# A helical minibinder against a Streptomyces carrier domain

The target is a carrier domain-containing protein from Streptomyces: MIDADRVLFDGVTGAIRKAKQMNGDPGDYEITPASRLDADLAMDSLDHVAMLVAIEEEFGVIASDEDFALGSVTTVADVMDVVRRLTDVPRH

The starting design is an 86-residue minibinder: PSPRERREANGYVGRQLQRLALDLVEEGRTPREIAEALTELAEESAAAGEVDPEVAEQFKELFAVAAGFEEPQDLLHALADFIMAL

Predicted structure:
Amino acid sequence: MIDADRVLFDGVTGAIRKAKQMNGDPGDYEITPASRLDADLAMDSLDHVAMLVAIEEEFGVIASDEDFALGSVTTVADVMDVVRRLTDVPRH
Amino acid sequence: PSPRERREANGYVGRQLQRLALDLVEEGRTPREIAEALTELAEESAAAGEVDPEVAEQFKELFAVAAGFEEPQDLLHALADFIMAL
């Protein structure tokens, strides 16, 4: 049985790893839901945009600047929350 | 469309431009070749009503400068910085 949170986490971390690889930093990162995008994962502007590109492709969504506003999305878990909302994942 | 919907559309076109730029860097294209392809896409997007014309012109101004970069990676970062500032 596949948990929806597991699917979201795998998808989001995959997008981050893909972004890092495209930015020339393919390192073997430990990523958890608590990992901070800027402080722990050192994501720059290119990492952020490439992550969004990968998310839009994988999940079939269109992100908005309001969804990813600065100060609102700090951790991997925050990204998962945005993706969950954009994919309309039910809480039932 | 509302101002919010216009910003969302502009952001999405910016991400489409970044996706194309990333693909072309992977193919080994030069900054000039990449900038030319990005300019065409920006023009097509504006003609299709998918991005504000003034934003498309700002992209094209960026690409004209970026065509002269020595390294494709510099183009990628400049585009990403602009997208994040939209």

The site centres on a hydrophobic patch formed by the target's Leu46, Val49, Leu52 and Val53. To one side lie Met22, Asn23, Asp44 and Ser45. To the other lies an acidic rim, running from Glu56 and Glu57 through a loop to Asp65 and Glu66. The binder lays helix 4 against the Ser45 end, while helix 1 crosses the patch and offers arginines to the rim.

All structures and binding effects here are computational predictions, with no experimental measurements behind them. Each step makes one substitution in the reference, meaning the best design so far, which at first is the starting design.

## Helix 4 against Ser45, Leu46 and Val49

With I83L installed, the binder is predicted to be far inferior to the reference. The binder's Ile83, in helix 4, rests against the target's Val49, and leucine still reaches it, although Arg15 on the binder's helix 1 loses touch with the target's Leu52. The contacts hardly explain so large a penalty. Moving the side chain's branch point may disturb how the two helices sit together.

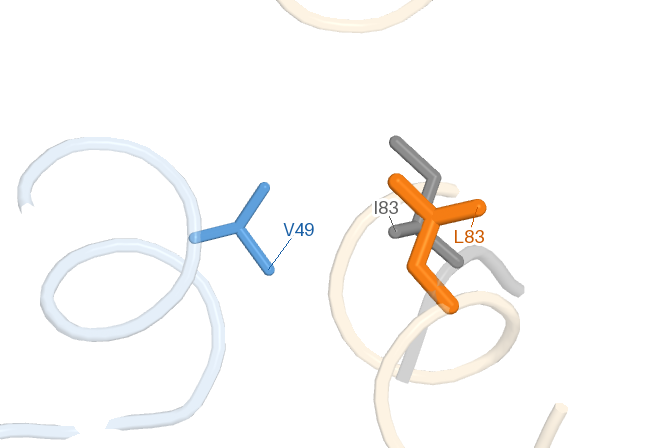
I83L beside the target's Val49, with the old side chain in gray, the new one in orange and target residues in blue. Throughout, dashed lines are the polar contacts of just the one model drawn; the text goes by what most predictions agree on, which may be fewer bonds.

Predicted affinity falls steeply following A80D. The binder's Ala80, a turn earlier in helix 4, nestles among the target's Ser45, Leu46 and Val49. With aspartate there, the complex cannot be modelled reliably. A larger side chain, carrying a charge that would have to shed water, is probably a poor fit for this greasy spot.

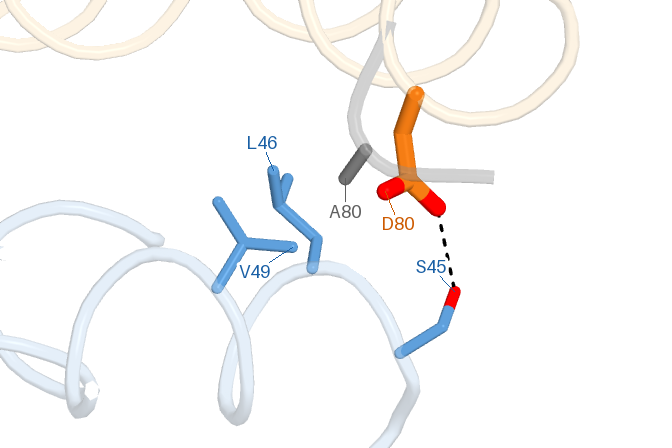
A80D with the target's Ser45, Leu46 and Val49.

The A80T variant is expected to bind much less tightly than the reference. Again no dependable arrangement emerges to replace the alanine's fit against Ser45, Leu46 and Val49. Threonine is neutral, so charge cannot be the whole problem at this position. Its branch close to the backbone may already be too bulky, and it also suits a helix less well than alanine does.

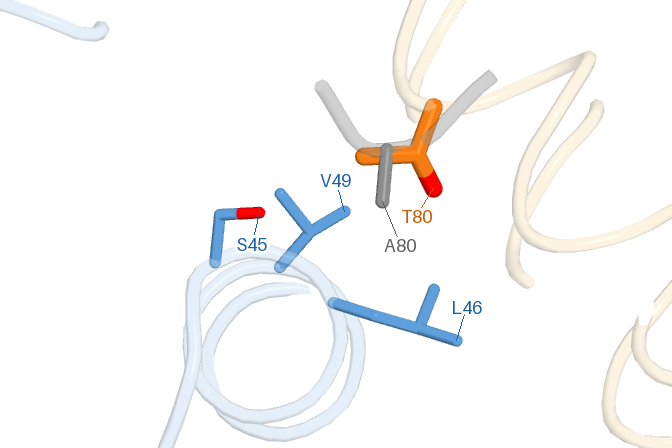
A80T with the target's Ser45, Leu46 and Val49.

Swap in A80W and the binder ends up far weaker in the prediction. Tryptophan offers plenty of hydrophobic surface, yet it too leaves the binder's placement uncertain. Since charged, polar and aromatic replacements all fare badly, I infer that Ala80 is valuable for being small, letting helix 4 lie close to the target.

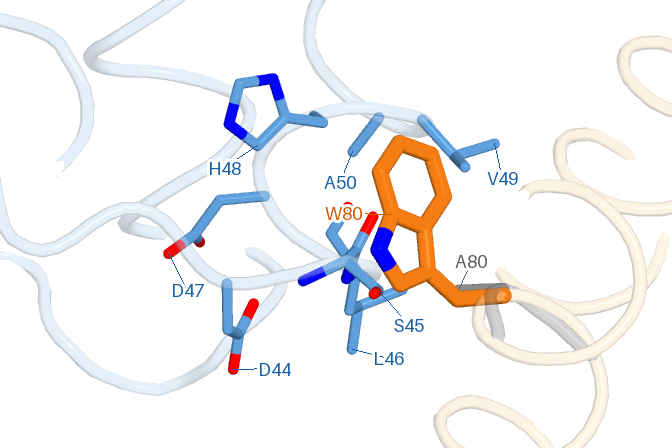
A80W laid onto the earlier design's pose, with target residues Asp44 through Ala50.

## The ends of helix 1 and the rest of helix 4

With R4N installed, the binder is predicted to be about equivalent to the reference. The binder's Arg4, at the start of helix 1, forms a salt bridge with the target's Glu66, which the shorter, neutral asparagine only grazes. An ion pair at the edge of an interface competes with water, which may be why this one seems dispensable. The reference keeps Arg4.

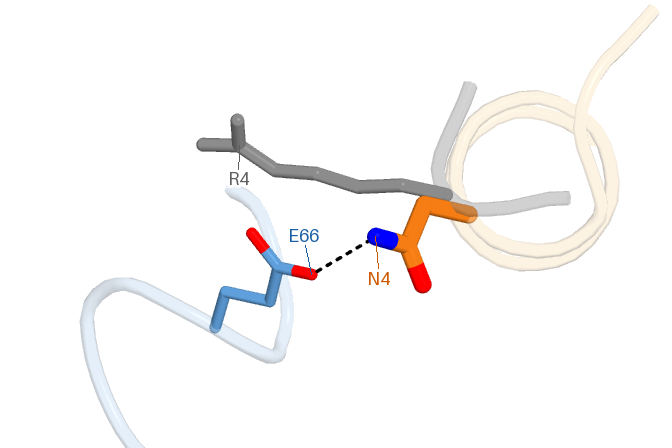
R4N near the target's Glu66.

Computed affinity decreases sharply following M84Y. The binder's Met84, near the end of helix 4, lies against the target's Ser45, His48 and Val49. Tyrosine keeps Ser45 and His48 but gives up Val49 and reaches Leu70 instead. The rigid ring apparently cannot follow the flexible methionine onto the central patch, and its new neighbour does not compensate.

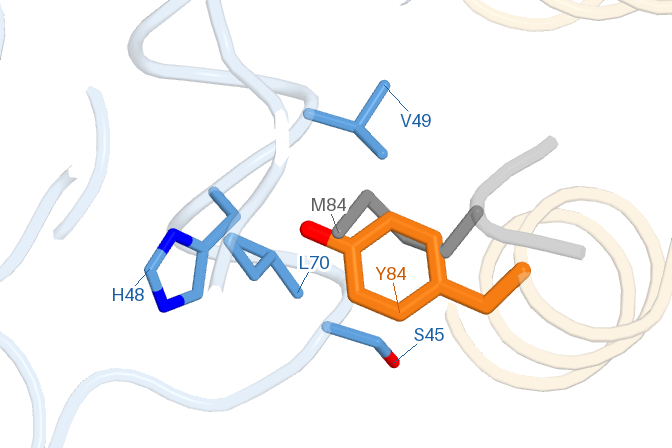
M84Y with the target's Ser45, His48, Val49 and Leu70.

The D81L variant is predicted to bind far less tightly than the reference. The binder's Asp81, in helix 4, hydrogen-bonds to the target's Ser45. A leucine side chain cannot make that bond, and the variant has no reliably modelled binding mode. This suggests that the polar pairing helps fix helix 4 in place.

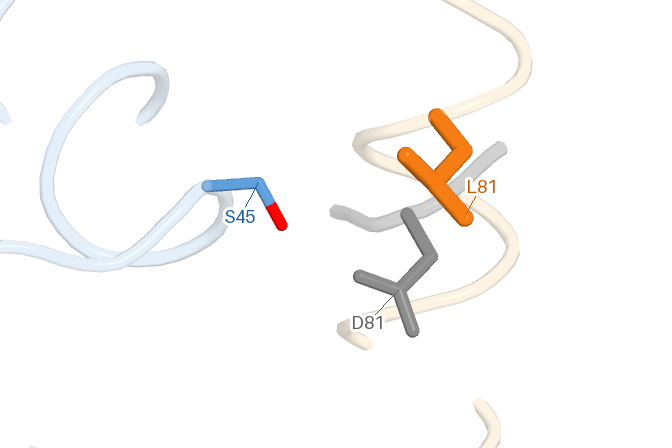
D81L beside the target's Ser45.

Swap in L22A and the modelled binding stays much like that of the reference. The binder's Leu22, late in helix 1, touches the target's Met22, and alanine still does so. The outer atoms of the leucine therefore seem to add little here. With no clear gain, the reference retains leucine.

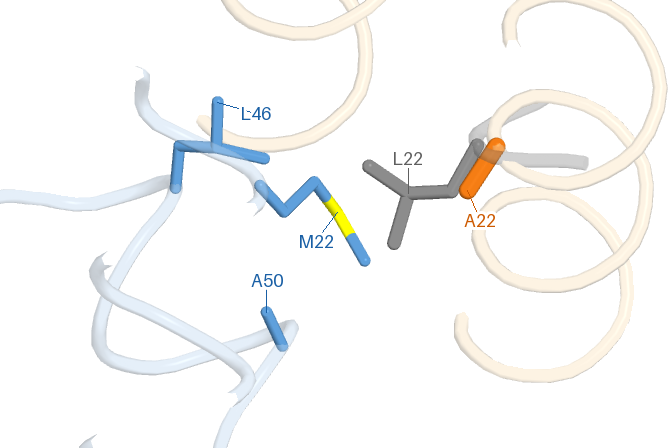
L22A with the target's Met22, Leu46 and Ala50.

With L76F installed, the binder is expected to be greatly inferior. The binder's Leu76, in helix 4, meets the target's Leu46, and with phenylalanine the model no longer settles on a credible complex. Both side chains are hydrophobic, so shape is the likelier issue: a broad, flat ring may not fit where leucine does.

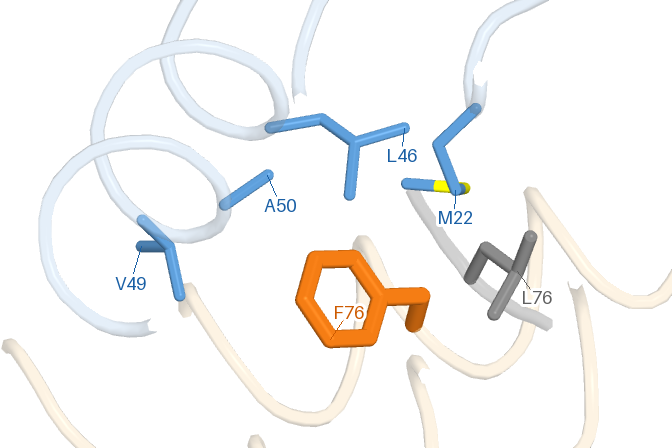
L76F with the target's Met22, Leu46, Val49 and Ala50.

Predicted affinity drops heavily following I83M. Where the binder's Ile83 meets the target's Val49, methionine makes no lasting contact. The binder's neighbouring Met84 also loses His48 and Val49. On helix 1, Arg15 gains a salt bridge to the target's Asp65 but lies less closely against Glu56, and Leu22 picks up Val53. Taken with I83L, this suggests that isoleucine's particular shape helps seat the binder.

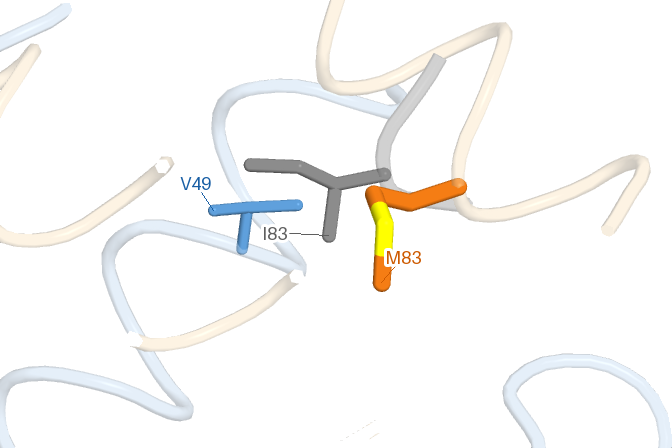
I83M near the target's Val49.

## The acidic rim and the polar contacts around Ser45

The R15M variant is computed to bind much less tightly than the reference. The binder's Arg15, midway along helix 1, lies across the target's Leu52, Val53 and Glu56, forms a salt bridge with Glu56, and hydrogen-bonds to the backbone of Ala63. Methionine keeps Leu52 and Val53 and adds Val49, but makes neither polar interaction. The binder's Glu8 also slips off the target's Ser64. It appears that extra hydrophobic contact cannot replace the arginine's charged head.

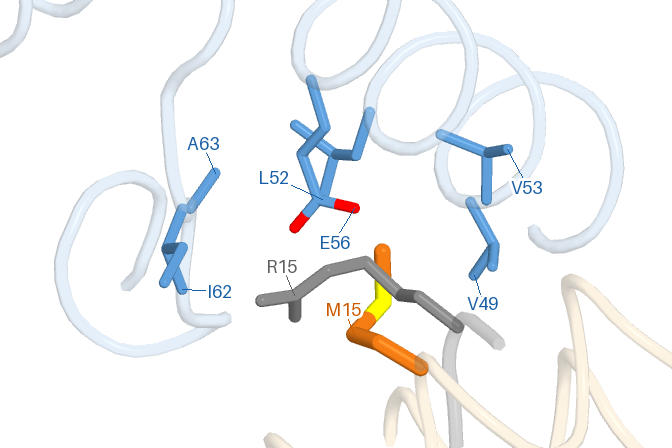
R15M with the target's Val49, Leu52, Val53, Glu56, Ile62 and Ala63.

Swap in R4K and the binder is predicted to bind about as well as the reference. Lysine preserves the salt bridge to the target's Glu66 and also rests against that side chain. Since neither keeping the charge nor removing it with asparagine matters much, binder position 4 looks permissive. Arg4 stays.

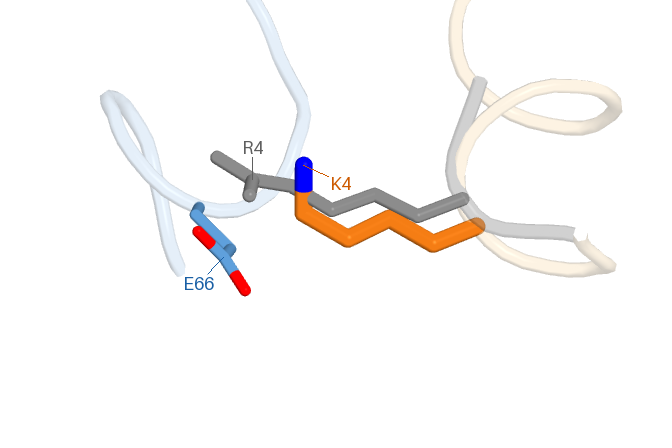
R4K beside the target's Glu66.

With D81H installed, the binder is predicted to be far inferior. Histidine can form hydrogen bonds, yet putting it in place of the aspartate that meets the target's Ser45 leaves the complex poorly defined, as leucine does. Polarity alone seems insufficient. The position probably needs aspartate's compact shape, its charge, or both.

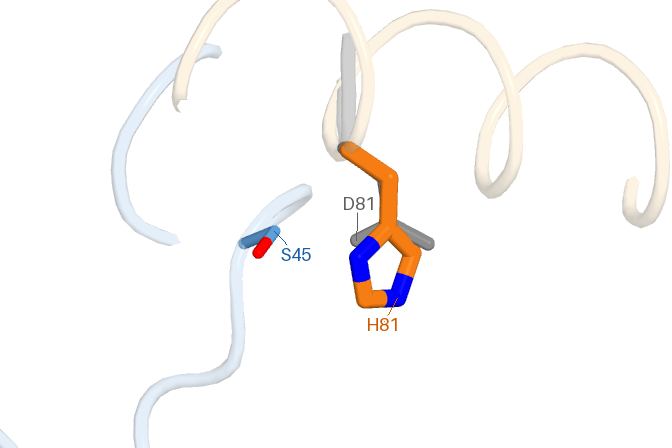
D81H laid onto the earlier design's pose, beside the target's Ser45.

Expected affinity decreases following Y12F, though less drastically. The binder's Tyr12, in helix 1, contacts the target's Glu56 and Ile62, whereas phenylalanine keeps only Ile62. Across the interface, the binder's His77 loses its hydrogen bond to the target's Asn23. Only a hydroxyl has been removed, so that group may help the ring sit against the polar rim, although it is not modelled as making a hydrogen bond to the target.

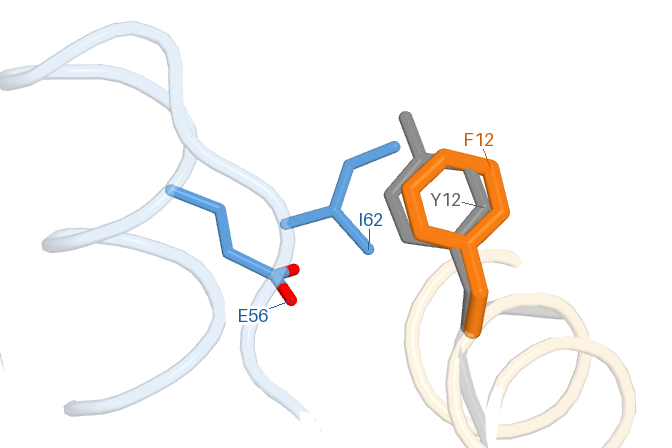
Y12F with the target's Glu56 and Ile62.

The G11K variant is predicted to bind more tightly than the reference. The binder's Gly11, in helix 1, has no persistent contact with the target, whereas lysine reaches Asp65. The binder's Glu8 now also touches Asp65 and hydrogen-bonds to its backbone, even though this brings like charges together. Lysine forms no salt bridge in the model, but its positive charge may ease that repulsion, and replacing glycine should steady the helix. This variant becomes the reference.

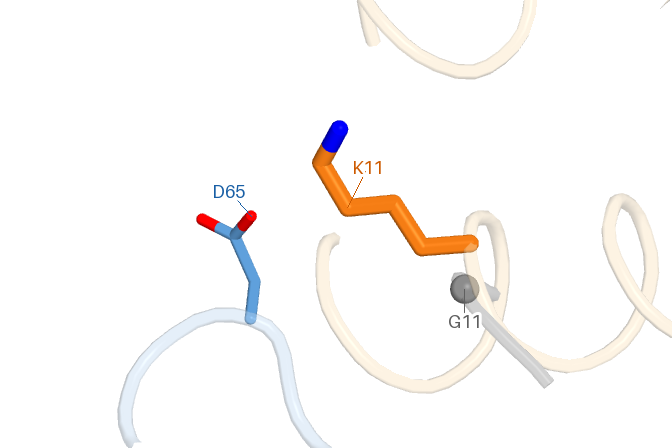
G11K beside the target's Asp65.

Swap in R15F and the binder ends up, by prediction, far weaker than the new reference. Phenylalanine touches the target's Val49, Leu52 and Ser64, but forfeits the Glu56 salt bridge and the hydrogen bond to the Ala63 backbone. The binder's Glu8 loses its hold on Asp65, and a new salt bridge from the binder's Arg7 to Glu66 does not make up the difference. As with methionine, the likely cost is losing the arginine's polar anchoring.

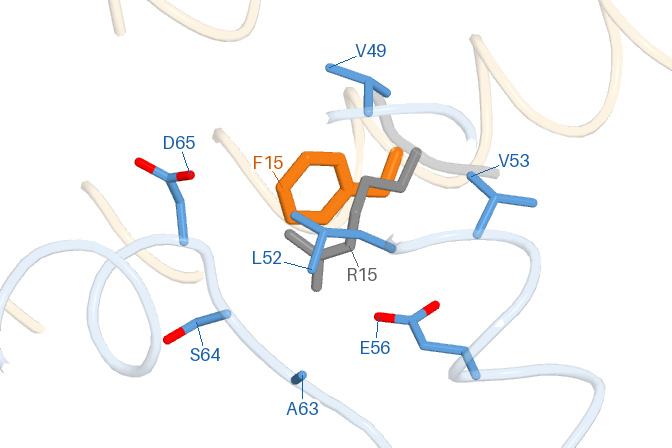
R15F with the target's Val49, Leu52, Val53, Glu56, Ala63, Ser64 and Asp65.

With H77Y installed, the binder is expected to be much inferior. In the reference, the binder's His77 on helix 4 hydrogen-bonds to the target's Asn23 and leans on Leu46. Tyrosine keeps Leu46 but turns to Asp44, touching it and hydrogen-bonding there instead. Hydrogen bonds are evidently not interchangeable, and the smaller ring may simply have the right reach for Asn23.

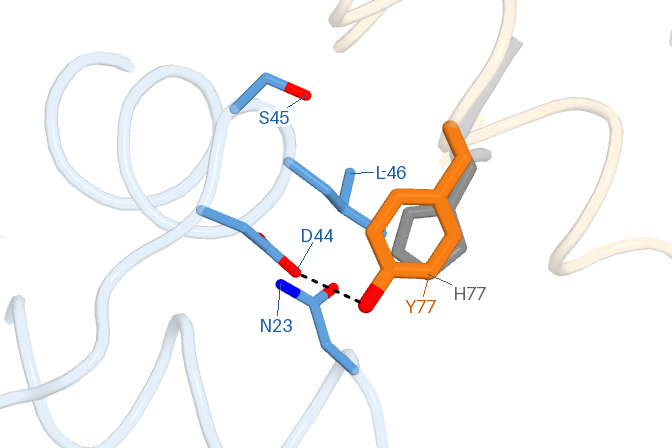
H77Y with the target's Asn23, Asp44, Ser45 and Leu46.

## Helix 1 over the hydrophobic patch

Predicted affinity increases following Q18M. The binder's Gln18, in helix 1, touches only the target's Val49, while methionine spans Leu46, Val49 and Val53. The binder's Leu22 also gains contact with Val53, and its Arg4 settles against Glu66. Methionine has a similar reach to glutamine without the amide, so it plausibly covers the patch without burying unpaired polar atoms. The substitution joins G11K in the reference.

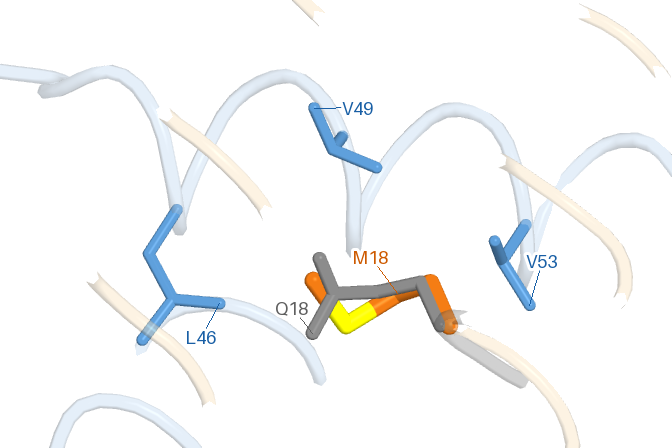
Q18M with the target's Leu46, Val49 and Val53.

The L22M variant is computed to bind about as tightly as the reference. The binder's Leu22 now contacts the target's Met22, Ala50 and Val53, and methionine keeps the same partners. The binder's Leu76 additionally reaches the target's Met22, without evident benefit. Together with the earlier alanine result, this suggests a position tolerant of nonpolar side chains of different sizes. Leucine is retained.

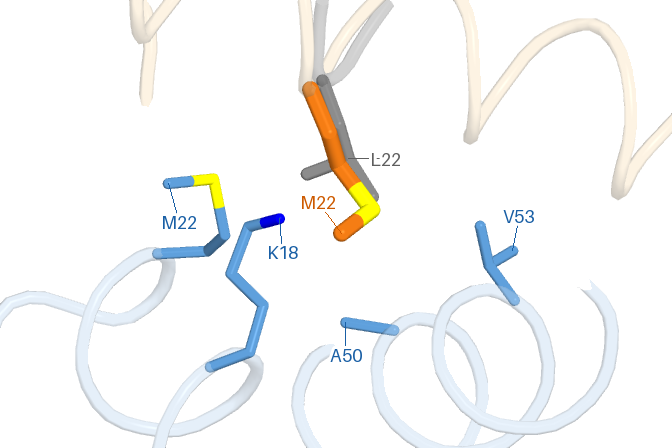
L22M with the target's Lys18, Met22, Ala50 and Val53.

## What this target wants from a binder

The best design carries G11K and Q18M. It is predicted to bind far better than the starting design, and its interface is modelled with confidence.

Its sequence is: PSPRERREANKYVGRQLMRLALDLVEEGRTPREIAEALTELAEESAAAGEVDPEVAEQFKELFAVAAGFEEPQDLLHALADFIMAL

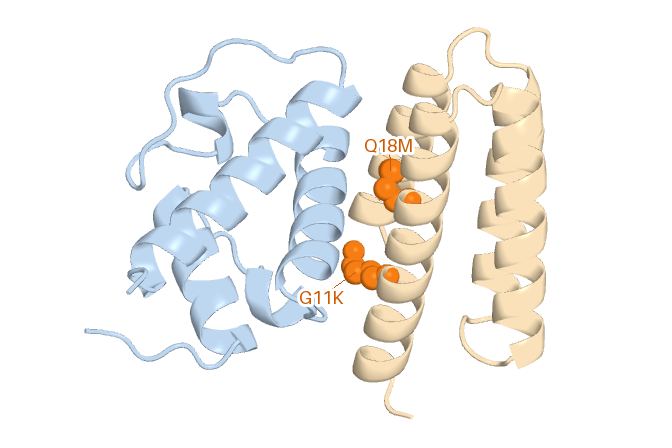
The final complex, with the target in pale blue, the binder in pale orange and the side chains that differ from the start as orange spheres.

On the binder's helix 4, the predictions favor a close, exact fit. Position 80 needs to stay small, with Leu76 against the target's Leu46, and Ile83 and Met84 against its Val49. The binder's Asp81 and His77 supply hydrogen bonds to the target's Ser45 and Asn23. Aromatic replacements at 76, 77, 80 and 84 are all strongly disfavored, and even conservative changes at 83 carry a large predicted cost.

On helix 1, the predictions favor matching each side chain to the surface beneath it. That means flexible, nonpolar Met18 over the hydrophobic patch, Arg15 reaching the target's Glu56 and the Ala63 backbone, tyrosine rather than phenylalanine at 12, and lysine rather than glycine at 11, beside the target's Asp65. Binder positions 4 and 22 tolerate the substitutions tried. Avoid trading the polar anchors at 15 and 81 for hydrophobic side chains. The modelled gains come instead from giving a lightly engaged position a side chain that suits the target residues it faces.